The binder, two helices joined by a loop, covered a patch of 5-hydroxyisourate hydrolase made of β-strands, neighboring loops and the C-terminal tail. The structures here were modeled, so every effect on binding is a prediction, not a measurement.

Target sequence: MSRDYITCHILDTVTGLPAPKVRVELSRLQNGEEIPIATGHTDNDGRISNWESARVTSVIPGAHKIKFETGPYLSSKTKGEVFFPVVEVVFVVSDPPQAHYHIPLLLSNYSYSTYRGS

Starting binder: QSQEELNDMEEELIEREILKLSRKFDKANGGKVDPESSAELNGMLQGLIASIQARFAAIRAAQ

This is the structural model for those sequences.
């Protein structure tokens, strides 16, 4: 099974479980413009391995952004209080590109972090 | 071991260990989600990530 060139994973560090059904948008940033690439929802393991709106089988070097729509997920767990309705991570696709890019989100109610995934 | 296989092994281990440590911390911390507890866990997770990344960097260098 081939995964898309850019993948992500949401890990809920409050519960120690993945965060499923979170809508995610992937875009490229160029010349002050945001160029849509793909959208999807995290699966039961909290992952997007293949995007829903389009397959991402190649990449253009440059800045990219993943937008995690965390609001509905967090709202369901906090009785409606949401500090991070959206989390955006900007990252660079190198020239030449690496073989794969993985962007994890470590999400809690009042903090988040990421790291360079493999 | 191919580079792709090592990358997959590393990421799977990191993610598994993140979830495991988060669950252990939640159990030990009585389910608290305040900013101070969150900051403590985040620090522990970053140390864990760095440790695993260093281990795999050494494996790659030995090949």
């Amino acid at each position: 099974m081939s995964r898309d060139y850019i993948t992500c994973h949401i890990l809920d560090t409050v519960t120690g479980l993945p965060a499923p059904k979170v809508r995610v948008e992937l875009s490229r940033l160029q010349n002050g413009e945001e160029i849509p690439i793909a959208t999807g929802h995290t699966d039961n393991d909290g992952r997007i391995s293949n995007w829903e709106s389009a397959r991402v089988t190649s990449v253009i070097p440059g800045a990219h952004k993943i937008k995690f729509e965390t609001g509905p997920y967090l709202s369901s767990k906090t009785k409606g209080e949401v500090f991070f309705p959206v989390v955006e991570v900007v990252f660079v696709v190198s020239d030449p590109p690496q073989a794969h890019y993985h962007i994890p989100l470590l999400l809690s109610n009042y903090s988040y972090s990421t790291y360079r995934g493999s | 071991q191919s580079q792709e296989e090592l990358n997959d092994m590393e990421e799977e281990l990191i993610e598994r260990e993140i979830l495991k440590l988060s669950r252990k911390f939640d159990k030990a911390n009585g389910g608290k989600v305040d900013p101070e507890s969150s900051a403590e866990l985040n620090g522990m997770l970053q140390g864990l990530i760095a440790s695993i990344q260093a281990r795999f960097a050494a494996i790659r260098a030995a090949q």

Each design made one or two swaps in the template, meaning the best binder so far. Swaps always refer to binder residues.

## Design 1: I49F

Under I49F, the predicted interface became much weaker. In helix 2, the binder's I49 had rested against target Y115, but with phenylalanine no reliable bound arrangement emerged. The rigid, larger ring may have been unable to fit where a branched aliphatic chain had.

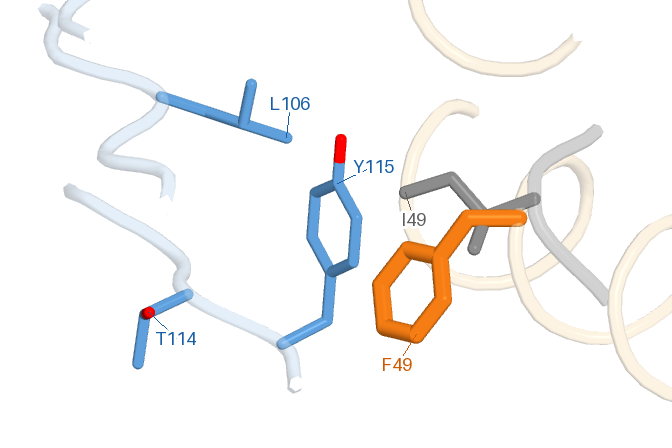
The I49F swap near target L106, T114 and Y115, with the old side chain gray, the new one orange and target residues blue. Throughout, dashed lines are the polar contacts of just the one model drawn; only those that persist from model to model count as bonds in the text.

## Design 2: E11S and L19T

Once E11S and L19T were introduced, the modeled interaction weakened sharply. In helix 1, E11 had lain against target H102, Y115 and G117 and hydrogen-bonded to Y115 and the S118 backbone. The binder's L19 had covered target L11, G16 and L17. The complex could no longer be placed with confidence. Both side chains shrank, so either could have left a gap.

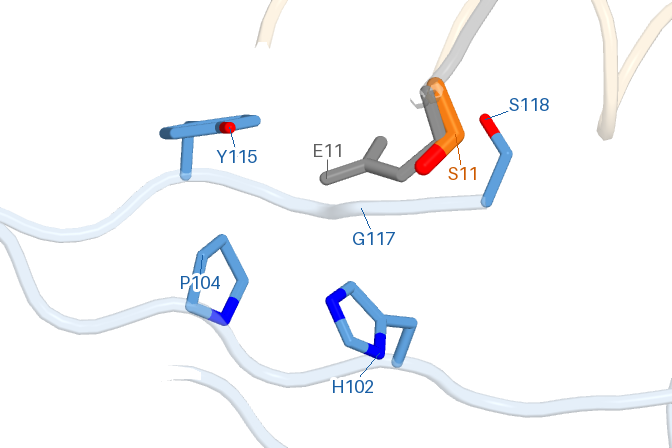
E11S beside target H102, Y115, G117 and S118.

## Design 3: E15Q

E15Q made predicted binding weaker. In helix 1, E15 had formed a salt bridge with target R47, hydrogen-bonded to H9 and H102, and leaned on H9 and L11. Glutamine kept the packing but hydrogen-bonded only to R47, while binder I18 lost touch with target Y115. An equally long but neutral side chain apparently offered nothing to offset these losses.

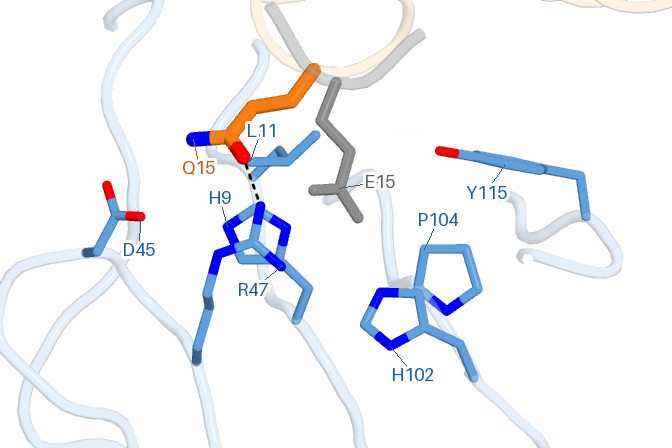
E15Q among target H9, L11, R47 and H102.

## Design 4: L19F and N42D

Under L19F and N42D, the computed interface became stronger. In helix 1, F19 kept leucine's contacts with target L11, G16 and L17 and extended to P18, a good partner for an aromatic face. In helix 2, N42 had only grazed target S111, whereas D42 hydrogen-bonded to S113.

Elsewhere, binder L45 reached target L106, and binder Q53 bonded to the backbone of target R116. The binder's E11 stopped packing against target Y115, and its E15 lost the hydrogen bonds to target H9 and H102. Neither swap was tested alone, so the gain belonged to the pair. This design became the template.

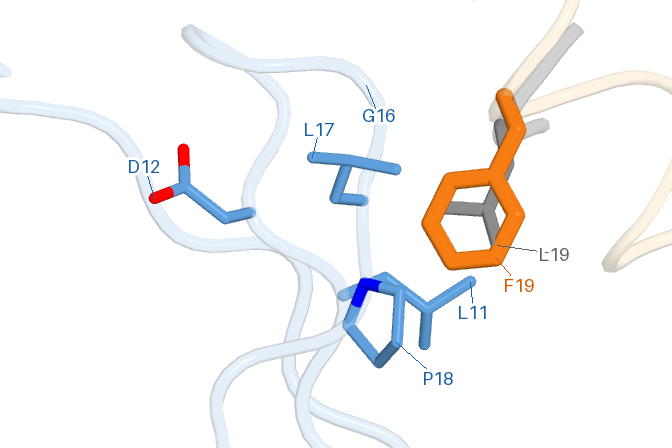
L19F beside target L11, G16, L17 and P18.

## Design 5: Q53N

Once Q53N was introduced, the predicted interaction weakened greatly. Asparagine is one methylene shorter than glutamine, and from helix 2 it probably could not reach the backbone of target R116; it made no lasting contact. Binder E11 and E15 recovered the contacts lost in design 4, though E11 no longer packed against target S118.

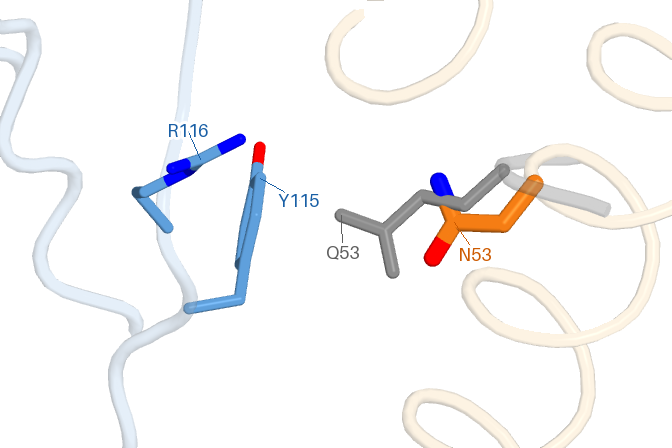
Q53N near target Y115 and R116.

## Design 6: E11F and R23H

E11F with R23H made modeled binding far weaker. Both sat in helix 1, where E11 had hydrogen-bonded to target Y115 and the S118 backbone, and R23 to the backbone of target G16. No dependable complex was obtained. Phenylalanine cannot make such bonds and histidine lacks arginine's reach, so either swap was a plausible cause.

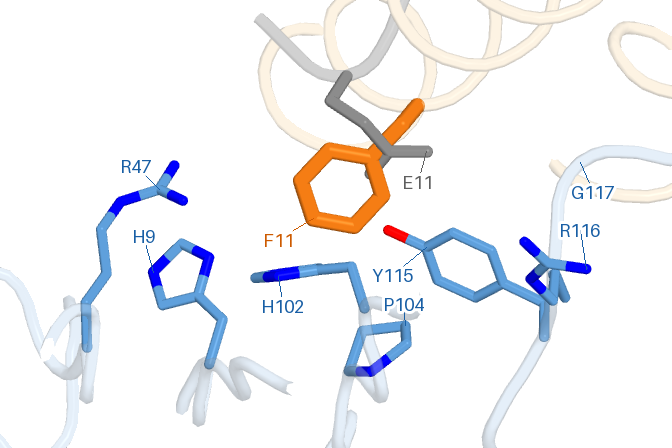
E11F near target H102, Y115, R116 and G117.

## Design 7: E15S and Q53M

Under E15S and Q53M, the predicted interface became much weaker. Serine only brushed target H9, L11 and R47, giving up glutamate's packing and salt bridge. Methionine, which has no amide, lost the bond to target R116. Binder S22 and R23 gained bonds to the backbone of target T13 and V14, but binder E11 and I18 lost packing. The cost could not be divided between the swaps.

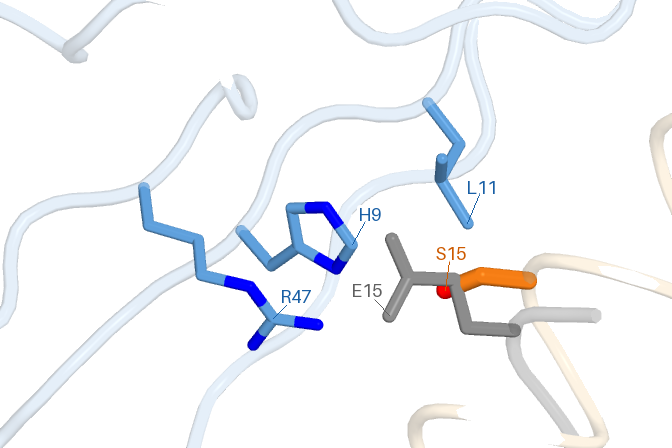
E15S facing target H9, L11 and R47.

## Design 8: L45F and I49H

Once L45F and I49H were introduced, the computed interaction weakened severely. On successive turns of helix 2, L45 had sat against target T13 and L106, and I49 against target Y115. With rings at both positions, the binder's placement became uncertain. Crowding would fit both this result and design 1, although neither swap was isolated.

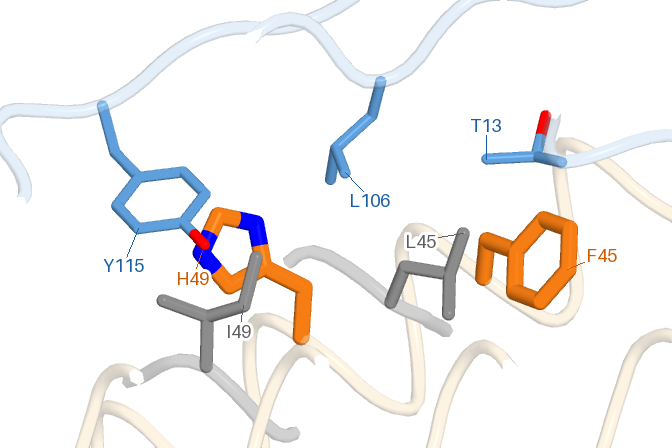
L45F and I49H near target T13, L106 and Y115.

## Design 9: R23Y and D42T

R23Y with D42T made predicted binding far weaker. The binder's R23 had bonded to the backbone of target G16, and its D42 to target S113. The modeled complex was too uncertain to reveal new contacts. Both swaps replaced a charged group with a hydroxyl at a different reach, which may have disrupted either bond.

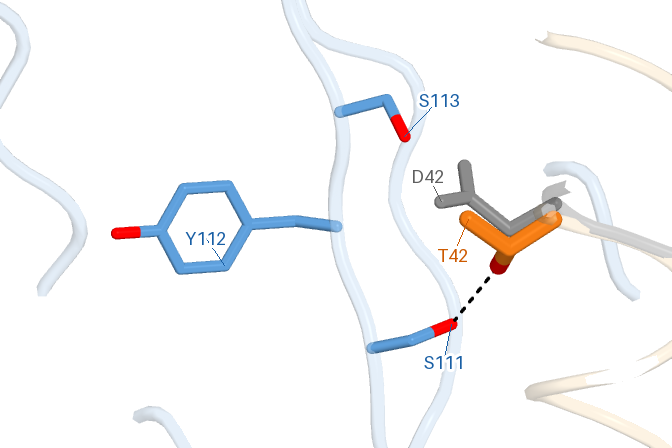
D42T beside target S111, Y112 and S113.

## Design 10: E15D

Under E15D, the modeled interface became much weaker. Aspartate kept the salt bridge to target R47 but no longer packed against H9 and L11. Binder F19 also lost target L11 and P18, and binder E11 lost target G117, although the backbone bonds gained in design 7 reappeared. Charge alone was evidently insufficient, and the lost packing seemed to matter more.

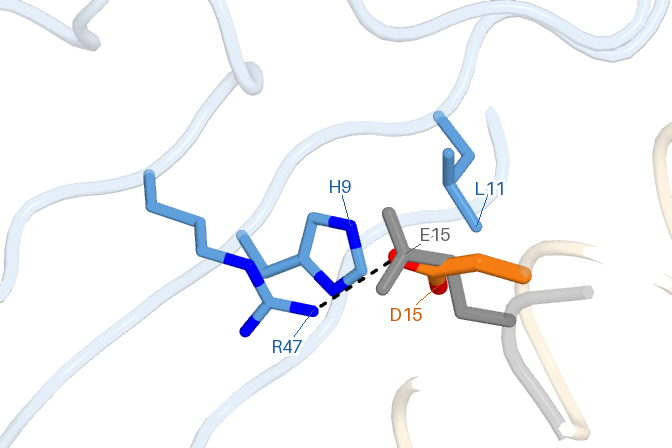
E15D with target H9, L11 and R47.

## Design 11: E10D

Once E10D was introduced, the predicted interaction weakened sharply. In the template, helix 1 residue E10 had scarcely met target S118, whereas aspartate hydrogen-bonded to it. The contacts therefore did not explain the loss. Aspartate favors helices less than glutamate does, which may have contributed.

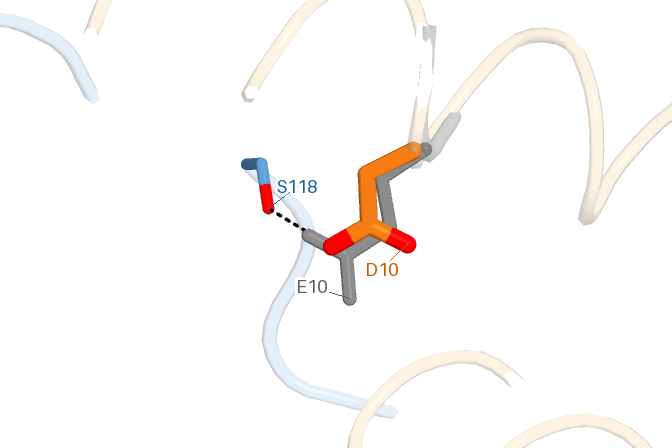
E10D next to target S118.

## Design 12: D8S and E11F

D8S with E11F made computed binding far weaker. Early in helix 1, serine removed the charge that D8 had paired with target R3. Phenylalanine again removed the carboxylate through which E11 had bonded to the target's tail. No trustworthy binding mode remained. E11F had now appeared in two large losses, but never alone.

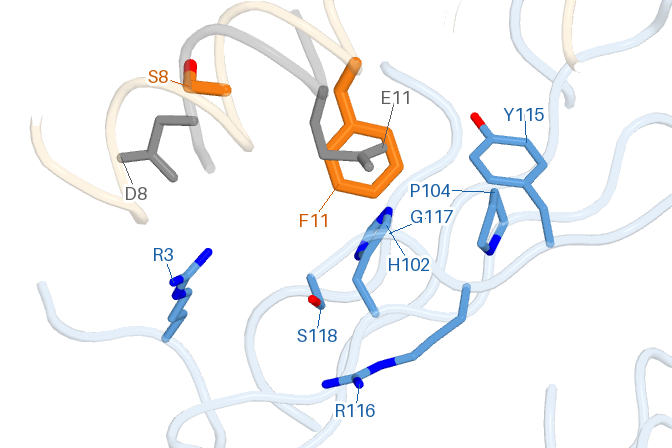
D8S and E11F near target R3, H102, Y115 and S118.

## Design 13: D42S

Under D42S, the predicted interface became much weaker. Serine merely skimmed target S111 and S113, and both aspartate's hydrogen bond to S113 and that of binder Q46 disappeared. Binder E11 also shifted its packing from target G117 and S118 to Y115. Serine was probably too short to hold this stretch of helix 2 against the target.

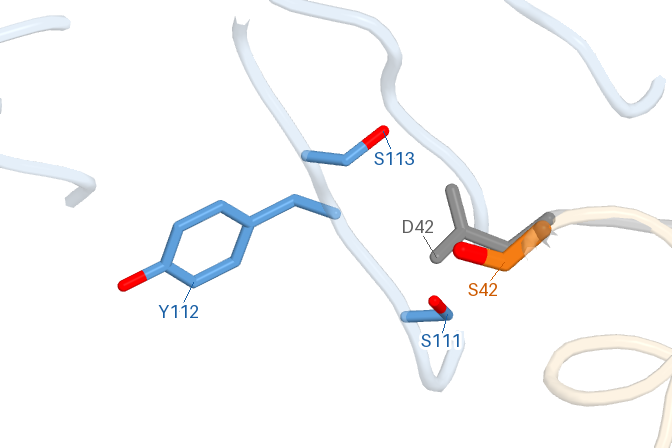
D42S facing target S111, Y112 and S113.

## Design 14: D34E

Once D34E was introduced, the modeled interaction weakened greatly. In the binder's loop, D34 had lightly touched target Y110, while glutamate found no stable partner. Binder S38 also lost Y110, and binder R23 lost its bond to target G16. The effect looked indirect, perhaps because the longer side chain changed the loop's shape.

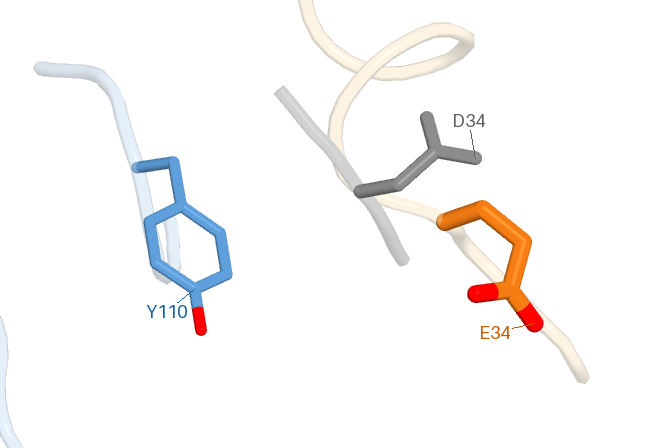
D34E near target Y110.

## Design 15: D34T

D34T made predicted binding stronger. Threonine had as little contact with target Y110 as aspartate had, but the neighboring binder V33 now settled against that ring. Aspartate and threonine can both cap the start of a helix better than glutamate, and threonine may also have positioned the loop more favorably. This design became the template.

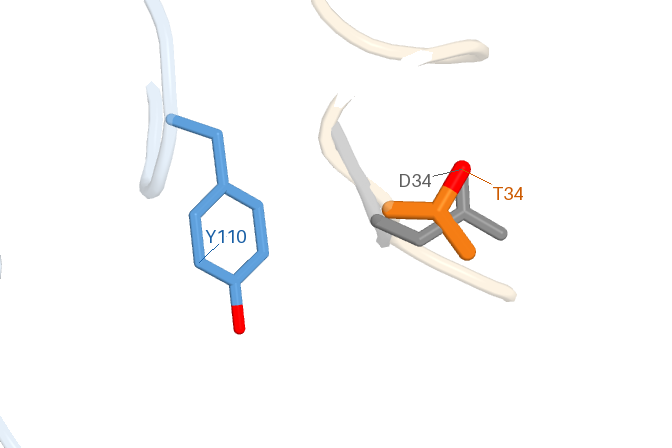
D34T near target Y110.

## Design 16: D8L and Q46E

Under D8L and Q46E, the computed interface became far weaker. Leucine could not replace the salt bridge from binder D8 to target R3. In helix 2, Q46 had hydrogen-bonded to target S113, and glutamate removed its donor group while adding a negative charge one turn from binder D42. The binder's position was left unresolved, and either swap could have been responsible.

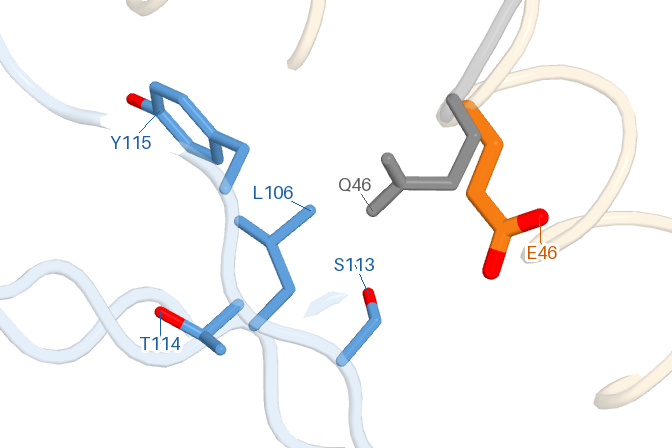
Q46E near target L106, S113, T114 and Y115.

## Design 17: E15T

Once E15T was introduced, the predicted interaction strengthened. Threonine gave up the salt bridge to target R47 but stayed packed against H9 and L11. Its methyl group may have supplied the nonpolar contact that serine and aspartate lacked. Glutamine had also kept that packing, in an earlier template, yet fared worse, so compactness may have helped too. The swap was kept.

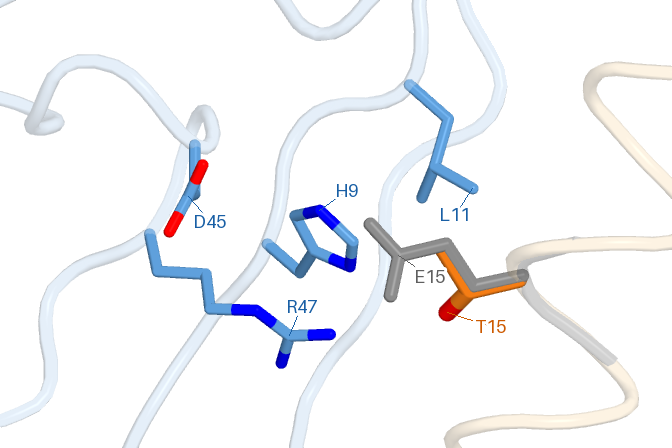
E15T among target H9, L11 and R47.

## The best design

Design 17 was the best overall, carrying E15T, L19F, D34T and N42D. It was predicted to bind far better than the starting binder, with a confidently modeled interface.

Final binder: QSQEELNDMEEELITREIFKLSRKFDKANGGKVTPESSAELDGMLQGLIASIQARFAAIRAAQ

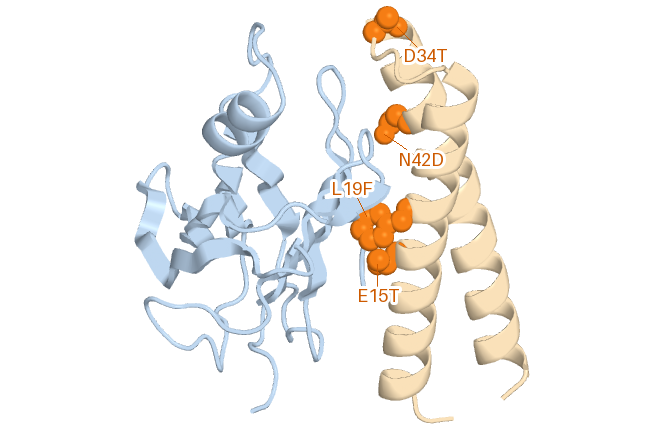
The final complex, with the target pale blue, the binder pale orange and side chains that differ from the start shown as orange spheres.

## What the target wanted

The predictions favored a largely nonpolar center. Binder I14, I18, L41, L45 and I49 covered target L11, T13, L106 and Y115. Threonine at binder position 15 suited target H9 and L11, while phenylalanine at 19, introduced together with D42, spread to target P18. In the binder's loop, threonine at 34 accompanied packing of V33 against target Y110.

Around this center, the models favored polar side chains of the right length. Binder D8 paired with target R3, and binder E11 bonded to target Y115. Binder D42 and Q46 met target S113, while binder R23 and Q53 reached the backbone of target G16 and R116. Support was firmest for D42 and Q53, which were each swapped alone.

The predictions argued against a bulky ring at binder position 49, shorter side chains at 10, 42 and 53, glutamate at 34, and aspartate or glutamine at 15. Keeping a salt bridge or adding a hydrogen bond did not by itself make a design better.